Reading the interface of a small helical binder

The starting design is an 83-residue minibinder that rests mainly on its first and fourth helices, with some help from the second. Its target is a DUF2442 domain-containing protein from Rhodospirillales. All structures and outcomes described here are predictions from a structural model, plausible but unverified by experiment.

Target sequence: MMTNARRIAAIEAQPGYRLKVTWQDGGVAVVDMTGVVHRQAYFAALKDEAAFRQVTVIDYGTGIEWANGIDYSADSIEVMASEQTAMTADEFRAWKREMELSTNEMADIFGFSASTVKAYLAGESPIPVAVQIACHAMRENRAILDARFRPRVAGRPRKKPVAA

Starting binder: SKEENFLLAYQAFRELPLRGIPIDEGAASSPAFKLAIKLIEEETGKKLSPETEELFLKAYRGYAENPGSSFKERNEAIKKAFE

Predicted complex (target, then binder):
């Protein structure tokens, strides 16, 4: 069964390189495009705010296009929105379930103590940005997770994590 | 419809890298294309006619010929198959 692509119903440029995105499912997000505009040569013409304002939805909501021909996919917009919202404890617990990891396995993968991981899972400490980035990266590319996974062996303690 | 076919192709081809299957050569025998057709048939609940499958092959070829192409260029290739 295919993963449903989220499609854009409406797009509106706002000051400060922001895009107000209305999804076809009714959701709304504001995405900050500053990093895209300043870090990627393809988008550099959009540093001109007048150019940035001239944006429309294209291809049945699967992307957007600026009047100068620059485009950006709805998938990329969704990633930007996700990365620009702090990860919640609920989302971290859901990620743990999705990856099918124990708390101790998570501690090994992230290089943290088990008590640190438990604090994040319980919502006792906010999820650091670096942890959020790692979770998203491992979801997108399981090799990143697999490179760090070690099965537990009876009678052998795991090495303590290195401090970040 | 053109929109319906476009969206089916768009979603199926987009699904391939999500499943770890690289976009290969634009050939009917390609494992990636065969998986895309399977996904479309599962989504619609119907076996595609040979005529319809040929349109999706055209879309897939256009999509596959442009590795590293922008989102818009890939979409244009898909849309052309259903014009």
């Amino acid at each position: 069964m295919m993963t449903n692509a989220r499609r854009i119903a409406a797009i509106e440029a706002q000051p400060g390189y922001r895009l107000k995105v209305t999804w076809q499912d009714g959701g709304v997000a504001v995405v900050d495009m500053t990093g895209v505009v300043h870090r990627q040569a393809y988008f550099a013409a959009l540093k001109d705010e007048a150019a940035f304002r001239q944006v429309t939805v294209i291809d049945y909501g699967t992307g957007i296009e600026w009047a100068n021909g620059i485009d950006y996919s709805a998938d990329s917009i969704e990633v930007m929105a996700s990365e620009q919202t702090a990860m919640t404890a609920d989302e971290f617990r859901a990620w743990k379930r999705e990856m099918e990891l124990s708390t101790n396995e998570m501690a090994d993968i992230f290089g943290f103590s088990a008590s640190t991981v438990k604090a994040y899972l319980a919502g006792e400490s906010p999820i650091p940005v670096a942890v959020q980035i790692a979770c998203h990266a491992m979801r997108e590319n399981r090799a990143i997770l697999d490179a760090r996974f070690r099965p537990r062996v009876a009678g052998r303690p795991r090495k303590k994590p290195v401090a970040a | 419809s053109k929109e319906e076919n476009f969206l089916l192709a768009y979603q199926a081809f987009r699904e391939l890298p999500l499943r770890g299957i690289p976009i290969d050569e634009g050939a009917a025998s390609s494992p990636a294309f065969k998986l895309a057709i399977k996904l479309i048939e599962e989504e619609t609940g119907k076996k595609l006619s040979p005529e319809t499958e040929e349109l999706f092959l055209k879309a897939y070829r256009g999509y596959a010929e442009n590795p590293g192409s922008s989102f818009k260029e890939r979409n244009e290739a898909i849309k052309k198959a259903f014009e």

Helix 1 of the binder runs from the target's Asp59, Tyr60 and Thr62 past Asp75 to its N-terminal segment, where helix 2 also meets Met2. Helix 4 covers neighbouring strands, with the binder's Phe71 against the target's Gly63, Asp71 and Ser73. Each step mutates the best design so far, called the parent, and is compared with it.

We begin with E25D, in a binder loop, and A36F, in helix 2. Neither original residue keeps a steady contact with the target. Computed binding goes down. The new residues make no steady contact either, but the binder's Glu15 and Arg19 lose their hydrogen bonds to the target's N-terminal backbone, and Leu39 leaves the target's Met2. One or both mutations may act indirectly, perhaps by shifting the helices.

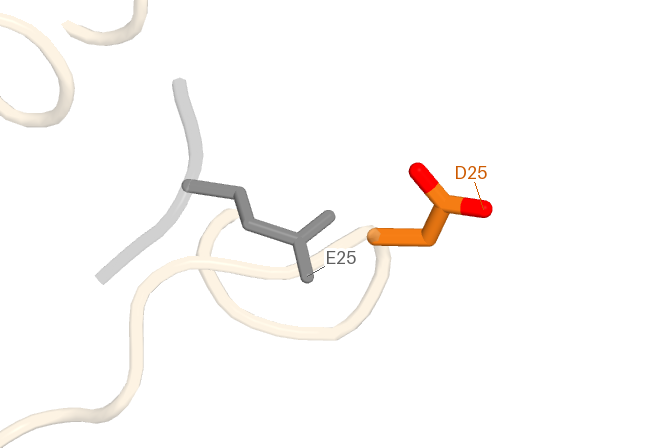
E25D, with the old binder laid onto the new pose and no target residue near enough to draw; close-ups show old side chains in gray, new ones in orange and target residues in blue. The close-ups each come from a single predicted structure, whose polar contacts are dashed; some don't hold up in repeat predictions, and the text doesn't count them.

The next step pairs L39E with K72R. Leu39, in helix 2, lies against the target's Met2, while Lys72, in helix 4, forms a salt bridge with Glu65 and touches Asp71. The modelled interaction gets weaker. Glu39 hydrogen-bonds to the backbone of Met1 and Met2, and Arg72 keeps the bridge but leaves Asp71. The binder's Arg14 also loses its bond to the target's Thr3. New hydrogen bonds need not repay the cost of stripping water from a charged group, though either mutation could be responsible.

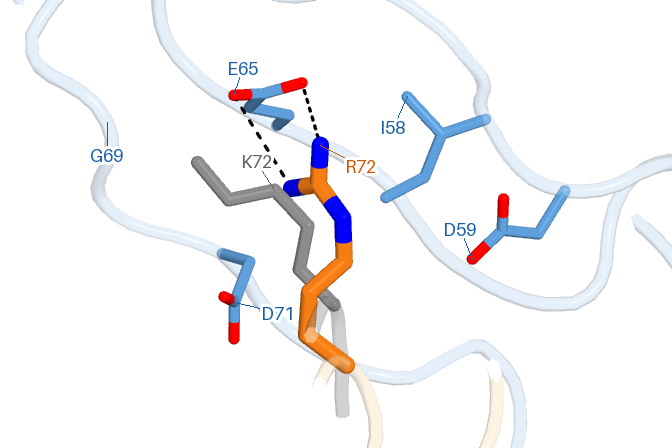
K72R beside the target's Asp59, Glu65 and Asp71.

Now take F6K with L39R. Phe6, in helix 1, rests on the target's Asp59 and Tyr60, and Leu39 on Met2. The predicted effect is strongly negative. The model cannot place this binder with confidence, so there are no new contacts to read. Putting charges in place of nonpolar side chains plausibly spoils packing at both ends of the site.

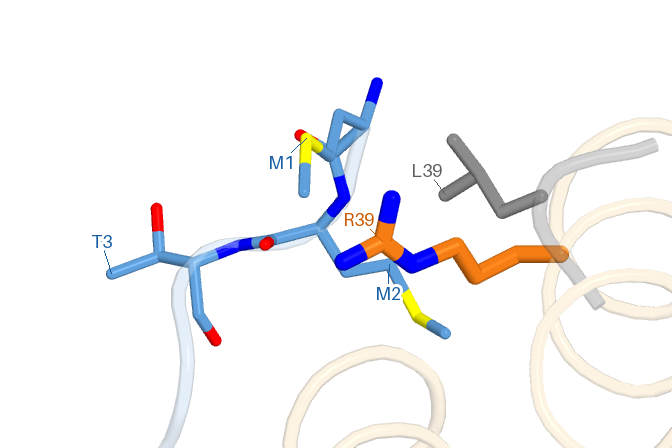
L39R, laid onto the earlier design's pose, near the target's Met1, Met2 and Thr3.

Y10F removes the hydroxyl from a helix 1 tyrosine that leans on the target's Thr62. This variant is predicted to bind more weakly. The ring still meets Thr62, although the binder's Phe71 loses touch with the target's Tyr72. The hydroxyl may suit these polar surroundings, but the contacts offer no clear explanation.

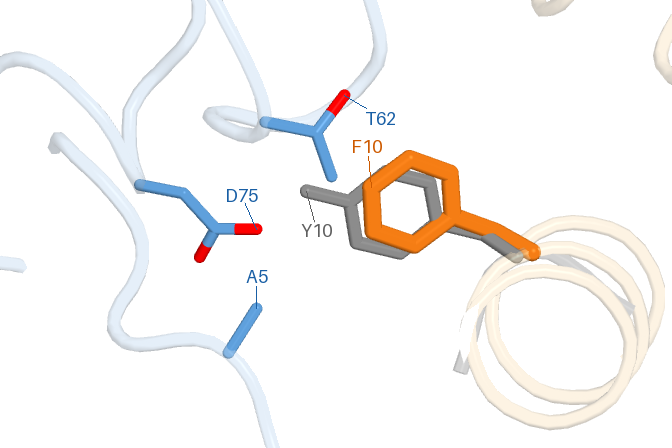
Y10F among the target's Ala5, Thr62 and Asp75.

R14K and K72N come together. Arg14, in helix 1, forms a salt bridge with the target's Asp75, hydrogen-bonds to the Thr3 backbone and lies against Ala5; Lys72 pairs with Glu65 and touches Asp71. Computed binding falls. Lys14 retains only the Asp75 bridge, and Asn72 only the Asp71 contact, while Phe71 slips off the target's Ile58 and Tyr72. Both positions give up polar interactions, so both may contribute.

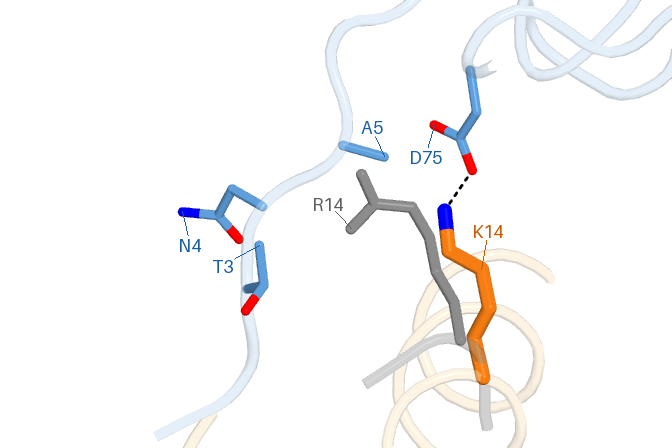
R14K with the target's Thr3, Asn4, Ala5 and Asp75.

Consider E15Y with E42Q. Glu15, in helix 1, sits against the target's Met2 and hydrogen-bonds to both the backbone and side chain of Thr3. Glu42, in helix 2, only grazes Met1. The modelled interaction gets much weaker, and no reliable pose emerges. A bulky ring is unlikely to reproduce the bonds of a carboxylate, which makes E15Y the likelier cause, though it is not tested alone.

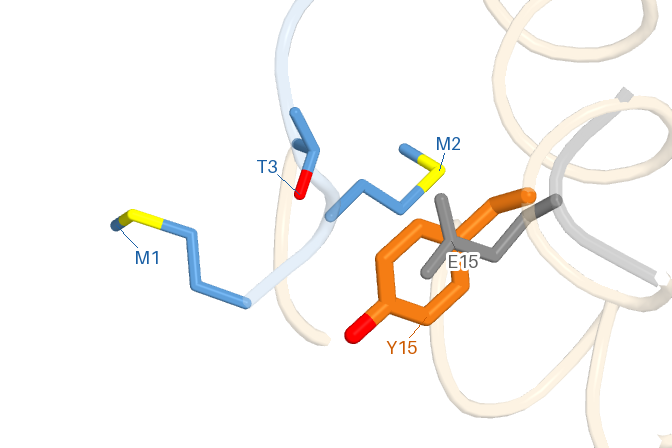
E15Y next to the target's Met1, Met2 and Thr3.

P17E replaces a helix 1 proline that has no lasting contact with the target. Computed binding goes up, and this variant becomes the parent. Glu17 makes no steady contact either. However, the binder's Arg14 gains a hydrogen bond to the target's Asn4 backbone, despite nearing the like-charged Arg139, and Leu18 settles against Thr3. Proline lacks the amide hydrogen used in helical bonding, so removing it may let this stretch fit the target better.

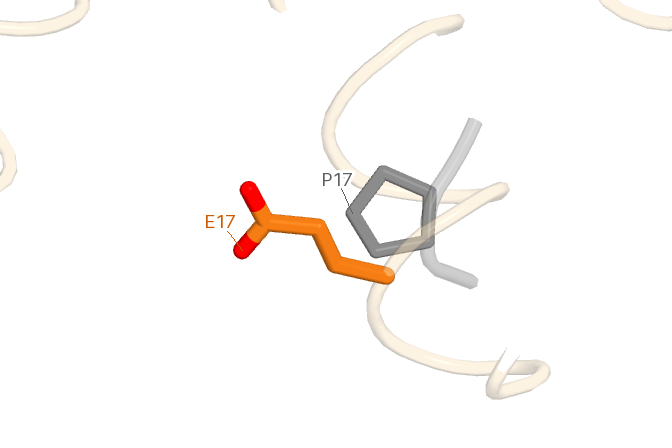
P17E, with no target residue close enough to be drawn.

On this parent come Q11N and G68N. Gln11, in helix 1, touches the target's Met2, and Gly68, in a loop, has no steady partner. The predicted effect is positive, and both mutations are carried forward. Asn11 keeps Met2 and hydrogen-bonds to the target's Asn4 and the Ala5 backbone. The binder's Glu43 also bonds to Asn4, and Phe71 reaches Thr62. In exchange, Arg14 leaves Asn4 and Arg139, and Glu15 releases the Thr3 side chain. The shorter amide seems well placed for this segment, but Asn68, though it has no steady contact, may share the credit.

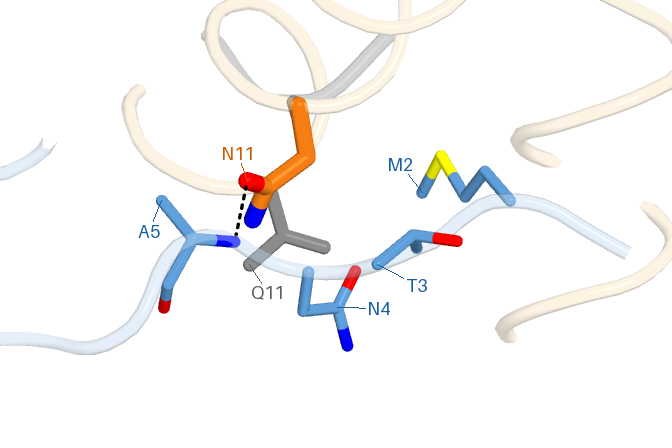
Q11N alongside the target's Met2, Thr3, Asn4 and Ala5.

N11S is then combined with E42I. Asn11 bonds to the target's Asn4 and Ala5, while Glu42 just brushes Met1. The result is predicted to bind more weakly than the parent. Ser11 touches only Met2, Glu43 loses its bond to Asn4, and Ile42 stays marginal. Glu15 regains the Thr3 side chain, but serine is probably too short to sustain the network around Asn4.

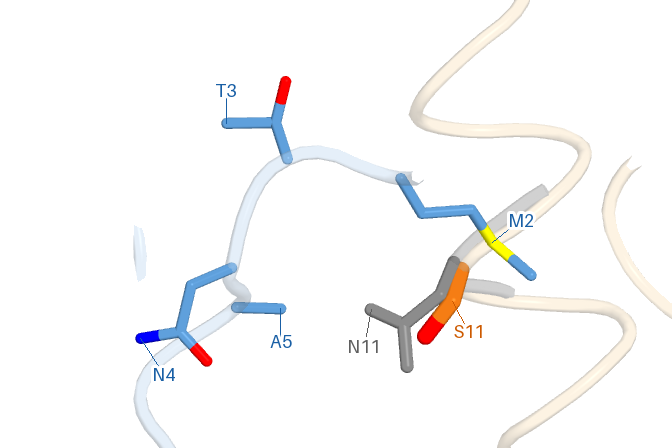
N11S near the target's Met2, Asn4 and Ala5.

Another step joins N11K to N75M. Asn11 has the same partners as before, and Asn75, in helix 4, hydrogen-bonds to the target's Asp59 and Thr62. Computed binding drops. Lys11 lies against Met2 and Ala5, and Met75 against Asp59, but neither forms hydrogen bonds, and Glu43 again lets go of Asn4. An amide can both donate and accept such bonds, and simple packing seems a poor substitute, although the two mutations cannot be separated.

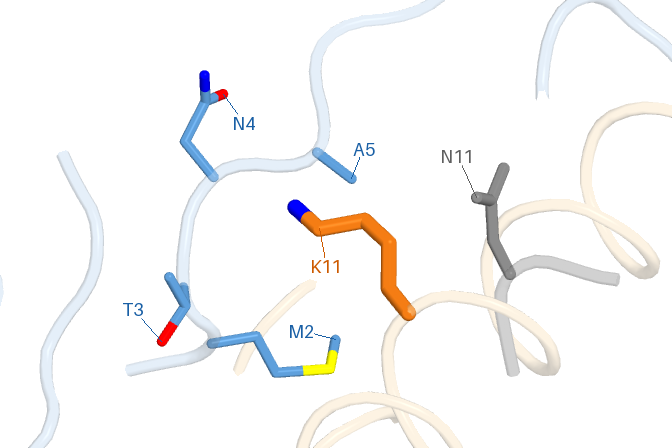
N11K facing the target's Met2, Asn4 and Ala5.

R14K now appears alone, replacing the arginine that links the target's Asp75, Thr3 and Ala5. The predicted effect is negative, and large. Lysine keeps the salt bridge but loses Thr3 and Ala5, and a new bond from the binder's Tyr10 to Asp75 does not compensate. Positive charge thus appears insufficient: arginine's broad guanidinium group can engage an acid and a backbone carbonyl at once.

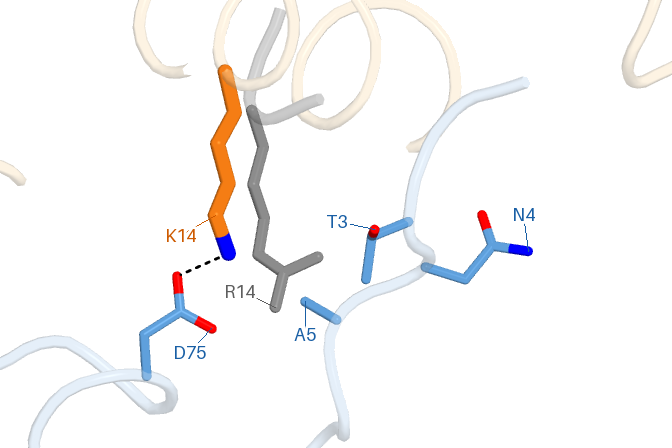
R14K, made on its own, near the target's Thr3, Ala5 and Asp75.

R14E reverses the charge of that same arginine, the partner of Asp75 and Thr3. Computed binding falls steeply. Glu14 pairs with the target's Arg7 but sits near the negative Asp75. The binder's Glu3 loses the salt bridge it makes with Arg7 in the parent, and Asn11 loses its bond to Ala5. Repulsion and competition for Arg7 probably add to the loss of the arginine's own contacts.

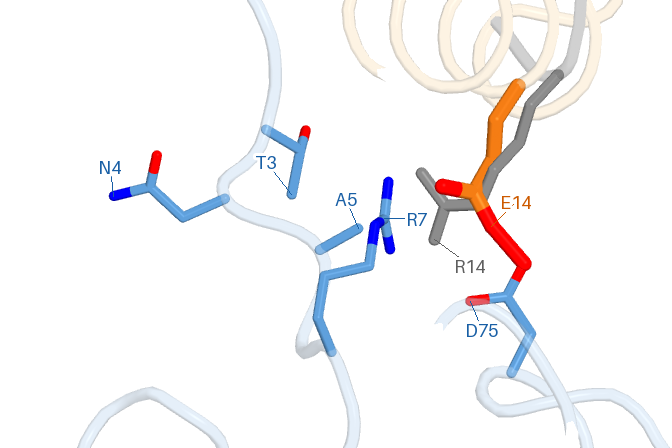
R14E with the target's Thr3, Arg7 and Asp75.

E3D shortens the helix 1 glutamate that pairs with the target's Arg7 and rests on Tyr60. The variant is predicted to bind far more weakly. Asp3 still touches Tyr60, but the salt bridge is gone. Since the charge is unchanged, reach is the likely issue; aspartate is also less favourable in a helix.

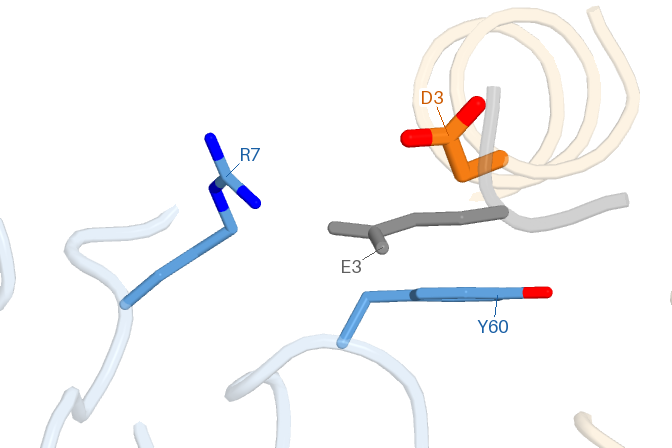
E3D beside the target's Arg7 and Tyr60.

R14Q and E15M alter neighbours that both hydrogen-bond to the target's Thr3 backbone, with Arg14 also holding Asp75 and Glu15 touching Met2. The modelled interaction weakens greatly, leaving no trustworthy placement. Glutamine cannot form the salt bridge and methionine is a poor hydrogen-bond partner, so the hold on the N-terminal segment probably fails.

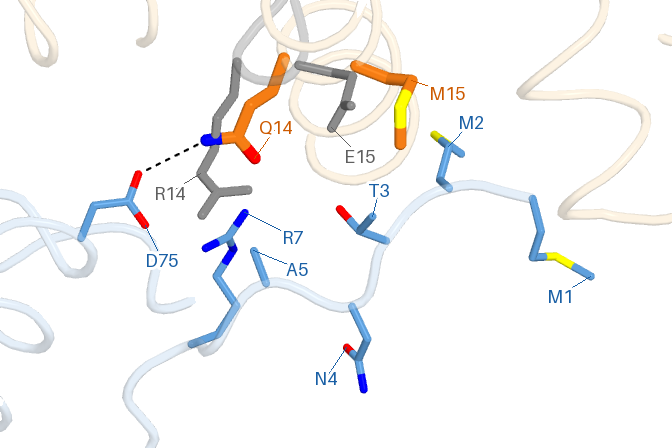
R14Q and E15M near the target's Met2, Thr3 and Asp75.

L39Y puts an aromatic ring in place of the leucine lying against the target's Met2. Computed binding goes down. Tyr39 still meets Met2, so the contacts do not explain the decline. A compact aliphatic side chain may simply fit better.

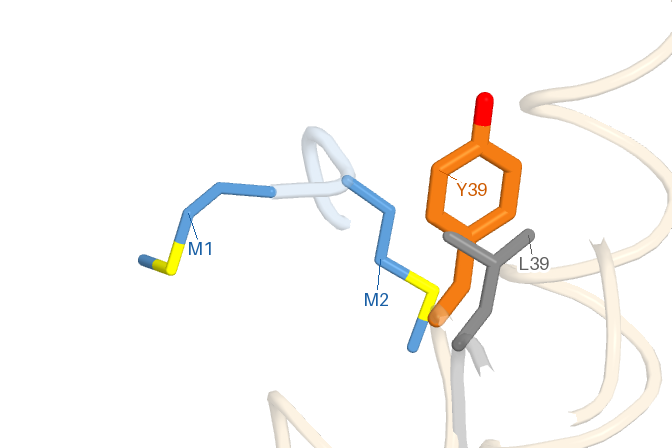
L39Y next to the target's Met1 and Met2.

The best design overall carries Q11N, P17E and G68N. It has a confidently modelled interface and is predicted to bind much more tightly than the start.

Final binder: SKEENFLLAYNAFRELELRGIPIDEGAASSPAFKLAIKLIEEETGKKLSPETEELFLKAYRGYAENPNSSFKERNEAIKKAFE

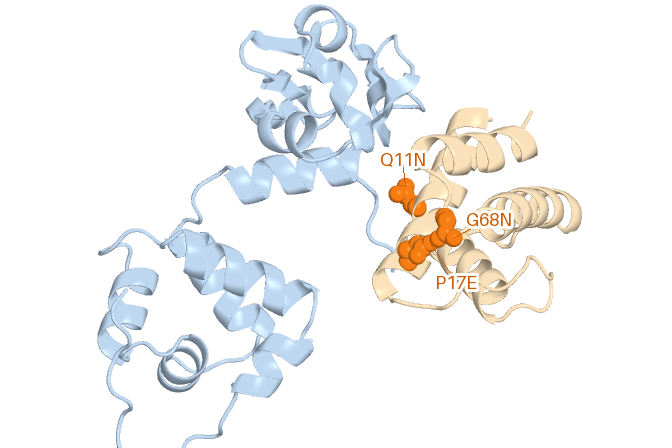
The final complex, with the target pale blue, the binder pale orange and side chains that differ from the start as orange spheres.

For this target, the predictions favor polar side chains of the right length and shape along helix 1. The clearest cases are Arg14, spanning the target's Asp75 and Thr3 backbone, and Glu3, reaching Arg7. Tyrosine is preferred at binder position 10, glutamate over proline at 17, and leucine at 39 against the target's Met2.

Paired mutations suggest, less firmly, keeping the binder's Asn11 for the target's Asn4 and Ala5, Glu15 for Thr3, Phe6 for Tyr60, Lys72 for Glu65, and Asn75 for Asp59 and Thr62. The binder's Phe71 covers the strands but is never mutated. The predictions argue against placing an acid beside the target's Asp75, putting charges at nonpolar contacts, and assuming that a swap is harmless because it preserves charge.